An arginine stood on a loop at the edge of this binding site, offering a positive charge and several hydrogen-bond donors next to a group of aromatic side chains. It belonged to the target, a fibronectin type I domain-containing protein from Tylenchomorpha, annotated as abnormal cell migration protein 18-like. The binder was a nanobody of 126 residues. All structures and binding effects described here were predicted by computation, and none was measured in a laboratory.

Target sequence: MESKIKTILTLITLFALIANIYGQGVCVHQGKEYRNGEEWTYRSFIMRCDVHHNYWQTKVVACVSLMGDRIPVGGQKSDRHGLWKCIQDPSGNTRLVQE

Starting nanobody: QVQLVESGGGLVQPGGSLRLSCAASGSTFSLYSMGWYRQAPGKQRELVAHISSSGKTIYADSVKGRFTISRDNAKNTVYLQMNSLKPEDTAVYYCNEKDYIFRPGPDGSPGGEDSWGQGTQVTVSS

Residues are numbered sequentially along each chain, with no antibody scheme applied. The arginine was the target's R43, and the starting nanobody met it with D114 and several backbone groups of CDR3. In the same loop, F102 lay against the target's Y42, F45, M47 and V60, while the backbones of Y100, F102 and D107 paired with the target's L96, T94 and T58. CDR2 and the nearby framework reached the target's L66, R80 and H81. Each round made one change to the best design so far and was judged against that design.

The first round tried I101P in CDR3, and the predicted outcome for engagement of the target was a large loss. The isoleucine had rested on the target's R95 and made a backbone hydrogen bond to R43. Proline kept the R95 contact but lost the bond, the pose shifted, and the binder's Y100 no longer paired with the target's L96. Proline restricts the backbone and has no amide hydrogen, which may have suited this closely bonded stretch poorly.

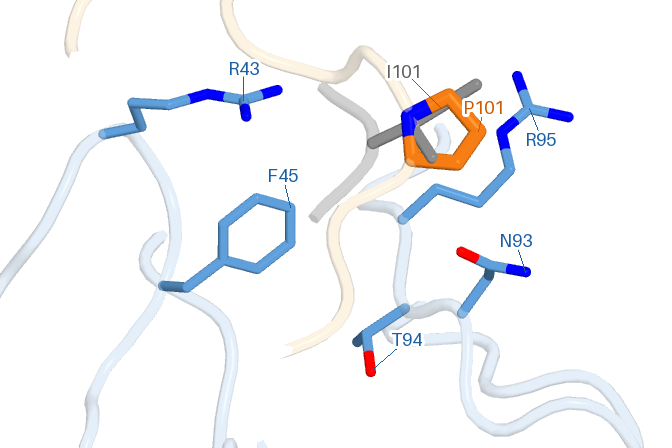
I101P near the target's R43, T94 and R95, with the old side chain in gray, the new one in orange and target residues in blue. Each close-up shows one of several predicted models, with close polar atoms joined by dashes; the text counts only contacts that most of the models share.

The Y100E variant, one position earlier, was predicted to bind worse. Tyrosine had covered the target's S44, W84 and L96. Glutamate kept the backbone pairing with L96 but turned to the target's R43, S44 and F45, forming a salt bridge to R43 and a hydrogen bond to S44. These polar gains apparently did not make up for removing the ring from W84 and L96, or for the hydrogen bonds lost at the binder's G112 and E113.

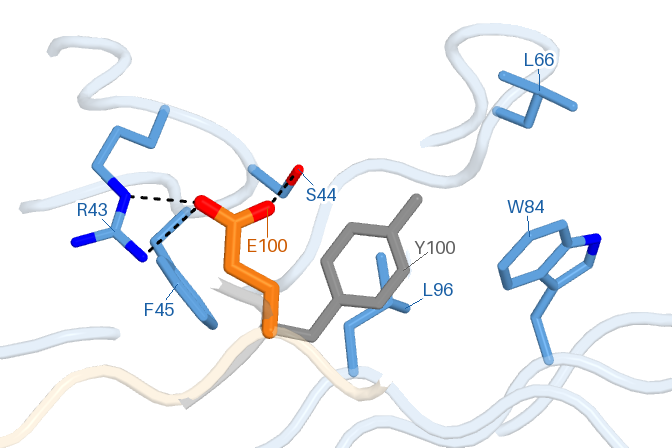
Y100E among the target's R43, S44, F45, W84 and L96.

With P104H, further along CDR3, predicted binding came out about equal to that of the starting design. Proline had sat against the target's G92, whereas histidine only grazed N93. Elsewhere, the binder's K56 reached the target's Q98 and E99 and its D99 formed a salt bridge to R43, while its D107 came off W56. The gains and losses may have cancelled, and proline stayed.

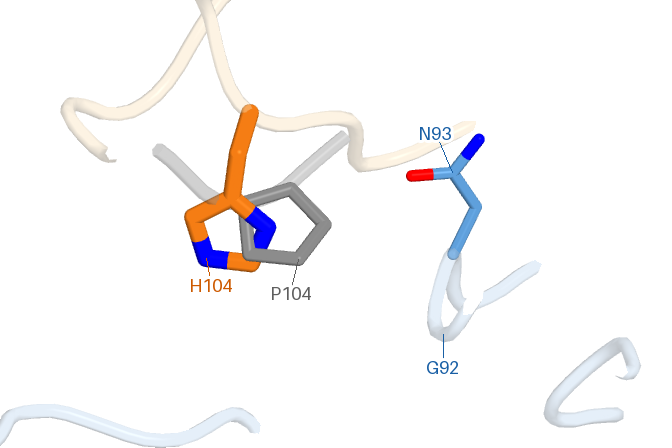
P104H beside the target's G92 and N93.

For I58Q in CDR2, the computed outcome was a loss. Isoleucine had leaned on the target's H81, but glutamine did little more than brush Q98. The binder's L47 and H50 also left the target's L66, and its D61 lost the salt bridge to R80. A flexible, polar side chain seemed less able to hold this flank together than a compact hydrophobic one.

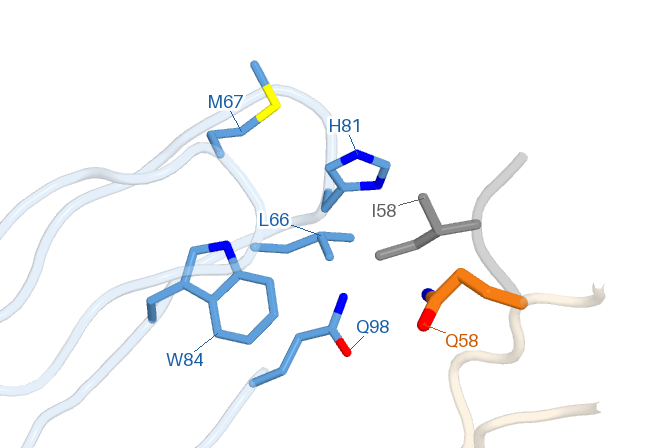
I58Q with the target's L66, H81, W84 and Q98.

The Y100L variant was predicted to bind far worse. Leucine preserved the backbone pairing with the target's L96 but none of tyrosine's packing on S44, W84 and L96. The binder's I101 and G112 also lost backbone hydrogen bonds, to the target's R43 and Y42 respectively. Hydrophobic character alone was apparently no substitute for the reach and flat face of the ring.

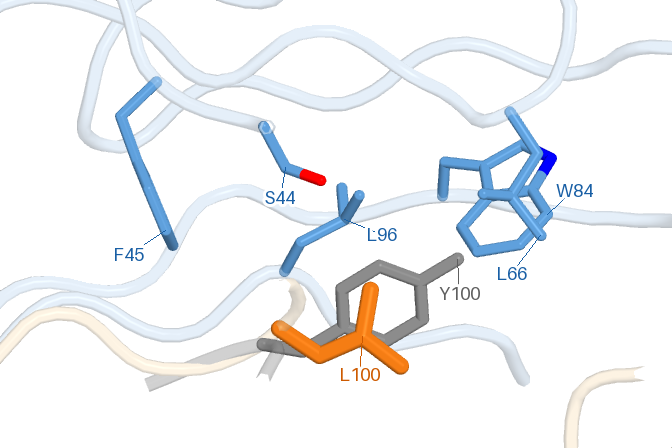
Y100L near the target's S44, W84 and L96.

With S109N in CDR3, predicted binding came out stronger than for the starting design. Serine had hardly reached the target's T58. Asparagine hydrogen-bonded to T58 through both side chain and backbone, bonded to the backbone of the target's V28, and lay against H29. Its longer side chain, with an amide that can both donate and accept, probably let it bridge these strands. S109N was carried forward.

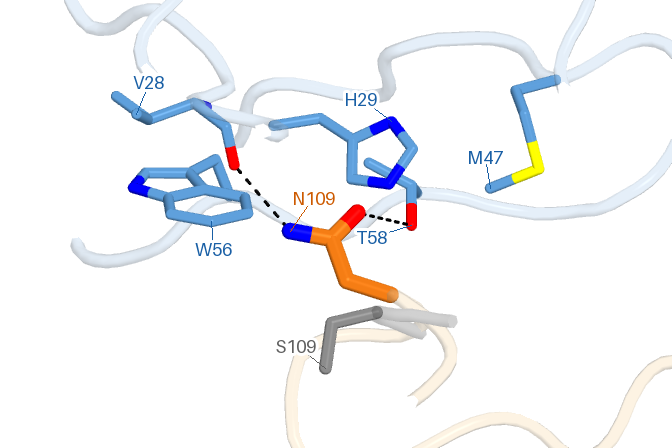
S109N with the target's V28, H29 and T58.

The predicted outcome of D107Y, in the same part of CDR3, was a large loss. Like aspartate, tyrosine rested on the target's W56 and kept the backbone bonds to T58. The only contact to disappear was the backbone hydrogen bond from the binder's I101 to the target's R43, which hardly explained so large an effect. Aspartate often stabilizes turns, so it may have helped shape the loop.

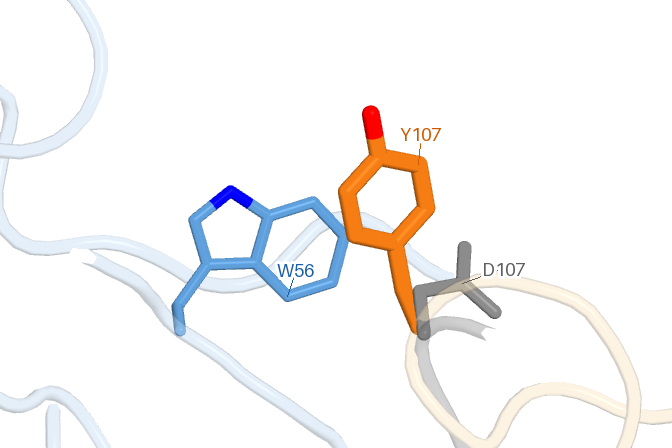
D107Y beside the target's W56.

The P104V variant was expected to bind far worse than the best design so far. Valine kept proline's contact with the target's G92 and added a backbone hydrogen bond to N93. Further away, the binder's D61 and D99 lost their bonds to the target's R80 and R43, and the binder's K98 moved near the like-charged R43. Since histidine had been tolerated here, proline itself did not seem essential. Valine's branching close to the backbone may have fitted the loop badly.

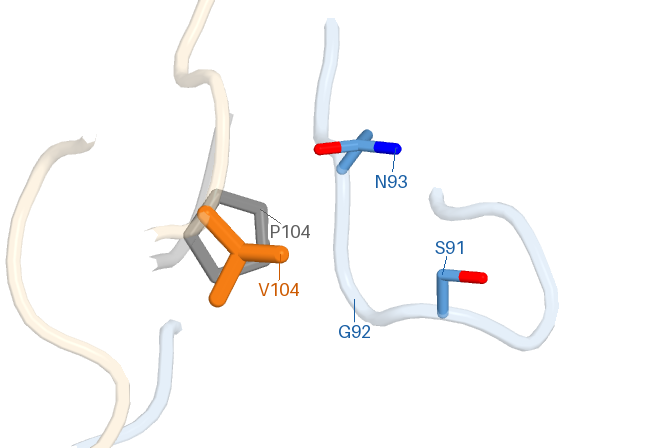
P104V next to the target's S91, G92 and N93.

With Y100S, modelled binding came out weaker. Serine retained the backbone pairing with the target's L96 but was too short to replace the ring's packing on S44, W84 and L96. Glutamate, leucine and serine had thus all kept the backbone pairing and all fallen short, which pointed to the tyrosine side chain as a contributor. The contacts did not make clear why leucine had fared worst.

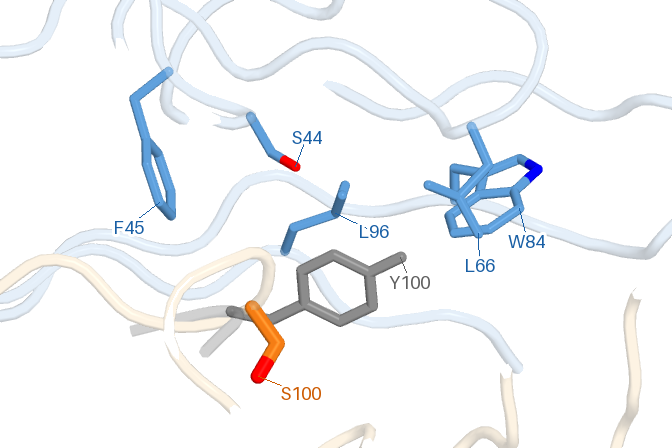
Y100S near the target's S44, W84 and L96.

For I101L, the computed outcome was a large loss. Leucine still lay on the target's R95 but, like proline, lost the backbone hydrogen bond to R43. Contact with the target's N93 passed from the binder's R103 to P104. Leucine has an amide hydrogen, so proline's lack of one could not explain both results. More likely, isoleucine's particular shape helped set the local backbone.

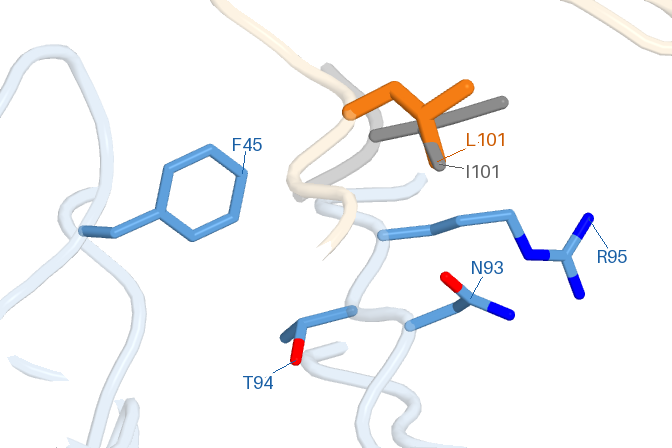
I101L with the target's F45, N93, T94 and R95.

The R103L variant, in the middle of CDR3, was predicted to bind far worse. Arginine had rested on the target's N93, and leucine did the same. The binder's P104 also reached N93, while its I101 slipped off the target's R95. These small rearrangements did not readily account for the size of the drop.

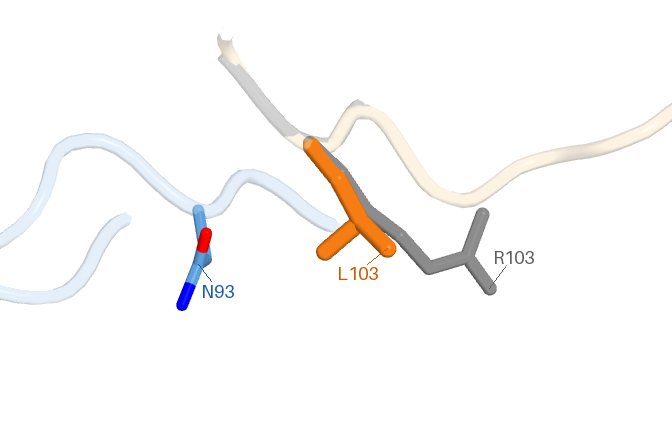
R103L beside the target's N93.

With R103Y, predicted binding also came out far weaker than for the best design so far. Tyrosine kept the contact with the target's N93, the binder's P104 again joined it, and no contact was lost. The interface therefore offered no explanation. Both replacements had removed a flexible, charged side chain, which might have mattered for the loop's conformation or its exposure to water.

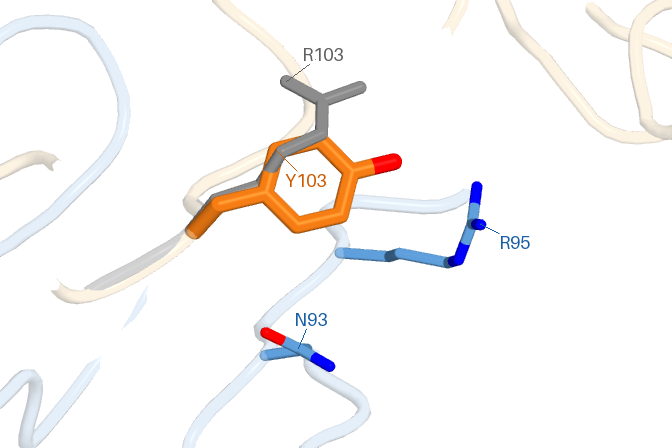
R103Y near the target's N93 and R95.

The predicted outcome of D114S, late in CDR3, was an improvement. Aspartate had lain against the target's R43 and formed a salt bridge with it, whereas serine made no lasting contact with the target. The binder's Y32 now reached the target's R95, and its H50 met W84 and hydrogen-bonded to Q98. Meanwhile, the binder's D61 lost its bridge to R80, its D99 a bond to R43, and its Y100 the contact with S44. Releasing the salt bridge may have let CDR1 and CDR2 settle more favorably. D114S joined S109N in the best design so far.

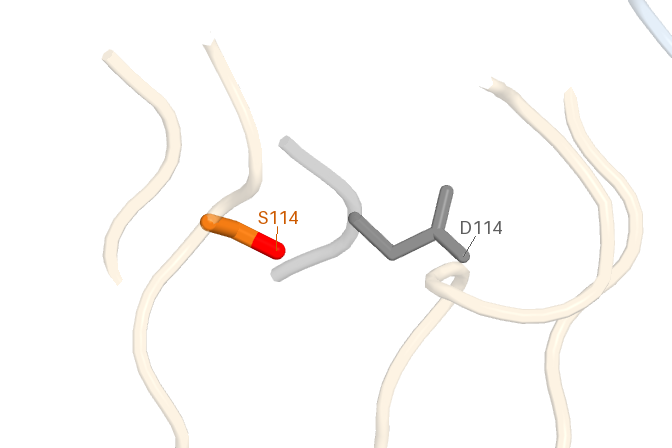
D114S, with the old binder laid onto the new pose and no target residue close enough to be drawn.

The I58Y variant of that design was predicted to bind worse. By then isoleucine lay against both H81 and W84 of the target. Tyrosine kept H81 but exchanged W84 for L66, and the binder's K56 lost its hydrogen bond to the backbone of the target's E99. The ring may have been too bulky to fit where isoleucine had.

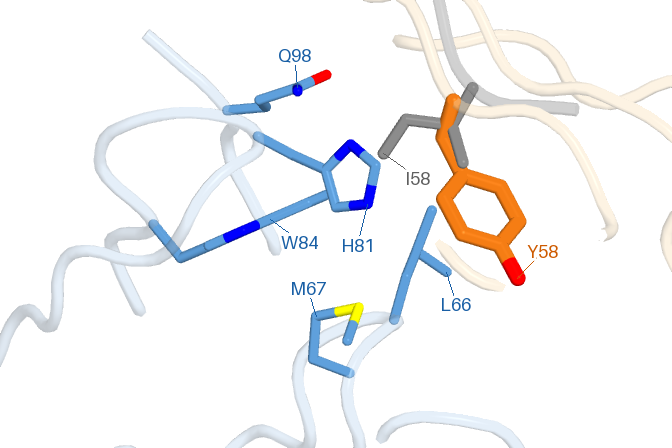
I58Y among the target's L66, H81 and W84.

With N96D, at the base of the binder's CDR3, computed binding came out stronger. Asparagine had made no persistent contact, but the similarly sized aspartate formed a salt bridge with the target's R43. The binder's D99 also settled against R43 and hydrogen-bonded to the side chain and backbone of the target's S44, while the binder's E113 let go of Y42 and R43. The arginine seemed better served by an acid here than by one at the far end of the loop. N96D was kept alongside S109N and D114S.

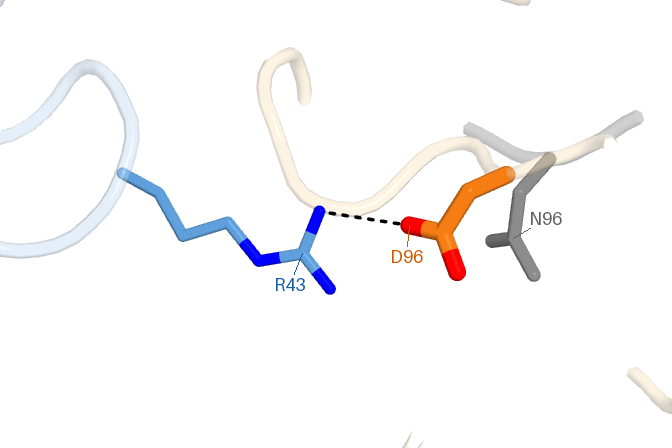
N96D beside the target's R43.

For D99Y in CDR3, the predicted outcome was a large loss. Tyrosine lay on the target's R43 and S44 and kept the bond from its own backbone to S44, but it lost the hydrogen bonds that the aspartate side chain had made there. A small acid probably suited this spot because it could accept those bonds at short range while placing negative charge near the arginine.

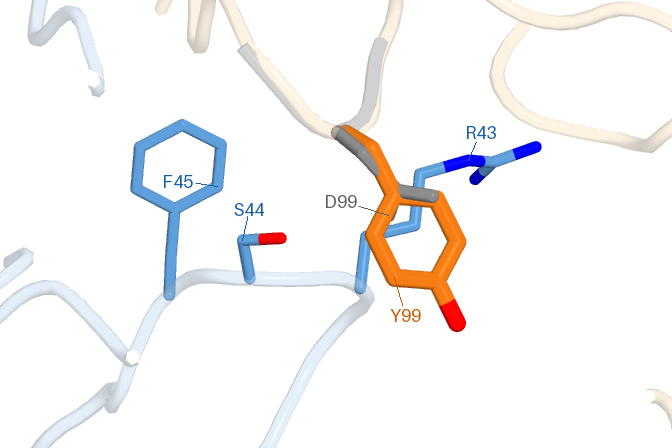
D99Y with the target's R43, S44 and F45.

The S52P variant, in CDR2, was expected to bind worse. Proline touched the target's Q98 just as serine had, and the difference appeared at the binder's K56. That lysine gained a backbone hydrogen bond to Q98 but lost its packing on Q98 and E99 and its bond to the E99 backbone. Proline may have reshaped CDR2 enough to draw it away from the end of the target chain.

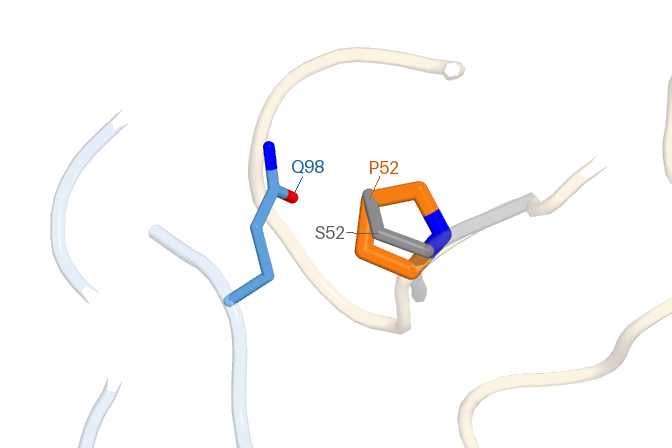
S52P next to the target's Q98.

With I58Y, now tried in the design carrying N96D, predicted binding came out weaker. Tyrosine again kept the target's H81 and traded W84 for L66. This time the binder's S52 left the target's Q98, and its D99 lost contact with R43 and the bond to the S44 backbone. The same trade in both backgrounds, together with the glutamine result, suggested that this position suited a compact hydrophobic side chain.

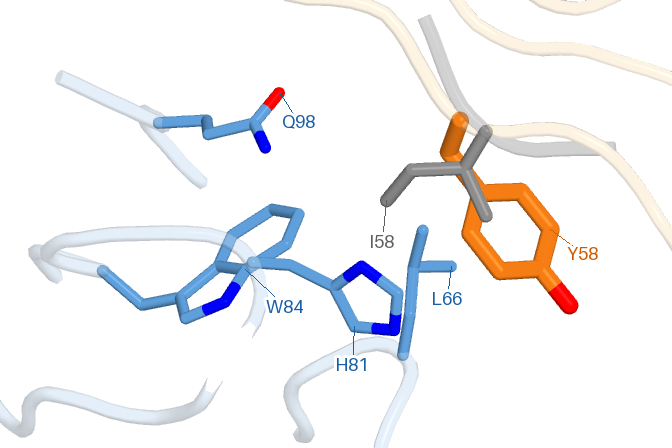
I58Y with the target's L66, H81, W84 and Q98.

The best design overall carried N96D/S109N/D114S. It was predicted to bind far better than the starting nanobody, and its interface was modelled with confidence.

Final nanobody: QVQLVESGGGLVQPGGSLRLSCAASGSTFSLYSMGWYRQAPGKQRELVAHISSSGKTIYADSVKGRFTISRDNAKNTVYLQMNSLKPEDTAVYYCDEKDYIFRPGPDGNPGGESSWGQGTQVTVSS

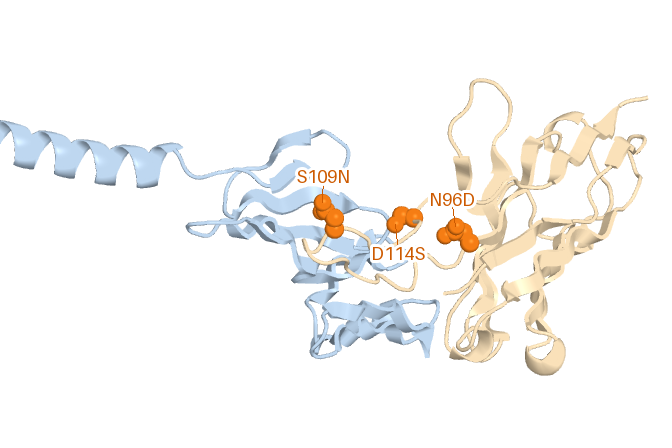
The whole final complex, with the target in pale blue, the binder in pale orange and the side chains that differ from the start as orange spheres.

For this target, the predictions favored a CDR3 that paired its backbone with the target's L96, T94 and T58 and laid an aromatic side chain across Y42, F45, M47 and V60. The binder's F102 filled that role, although it was never varied. Around the target's R43 and S44, they favored small acids at binder positions 96 and 99, with serine preferred to aspartate at 114. At 109 they favored an amide able to reach the target's V28, H29 and T58. On the CDR2 flank, they favored isoleucine at 58 against the target's H81 and W84, and serine at 52, with the binder's K56 lying along Q98 and E99.

The predictions also favored keeping the binder's Y100, I101, R103 and D107, even though the final model showed no steady side-chain contact for Y100 or R103. The changes to avoid were proline at 52 or 101, valine at 104, and tyrosine at 58, 99, 103 or 107, along with glutamine at 58, leucine at 101 or 103, and loss of the ring at 100. An added salt bridge or hydrogen bond did not by itself improve predicted binding, and appeared to help only where the rest of the loop stayed well seated.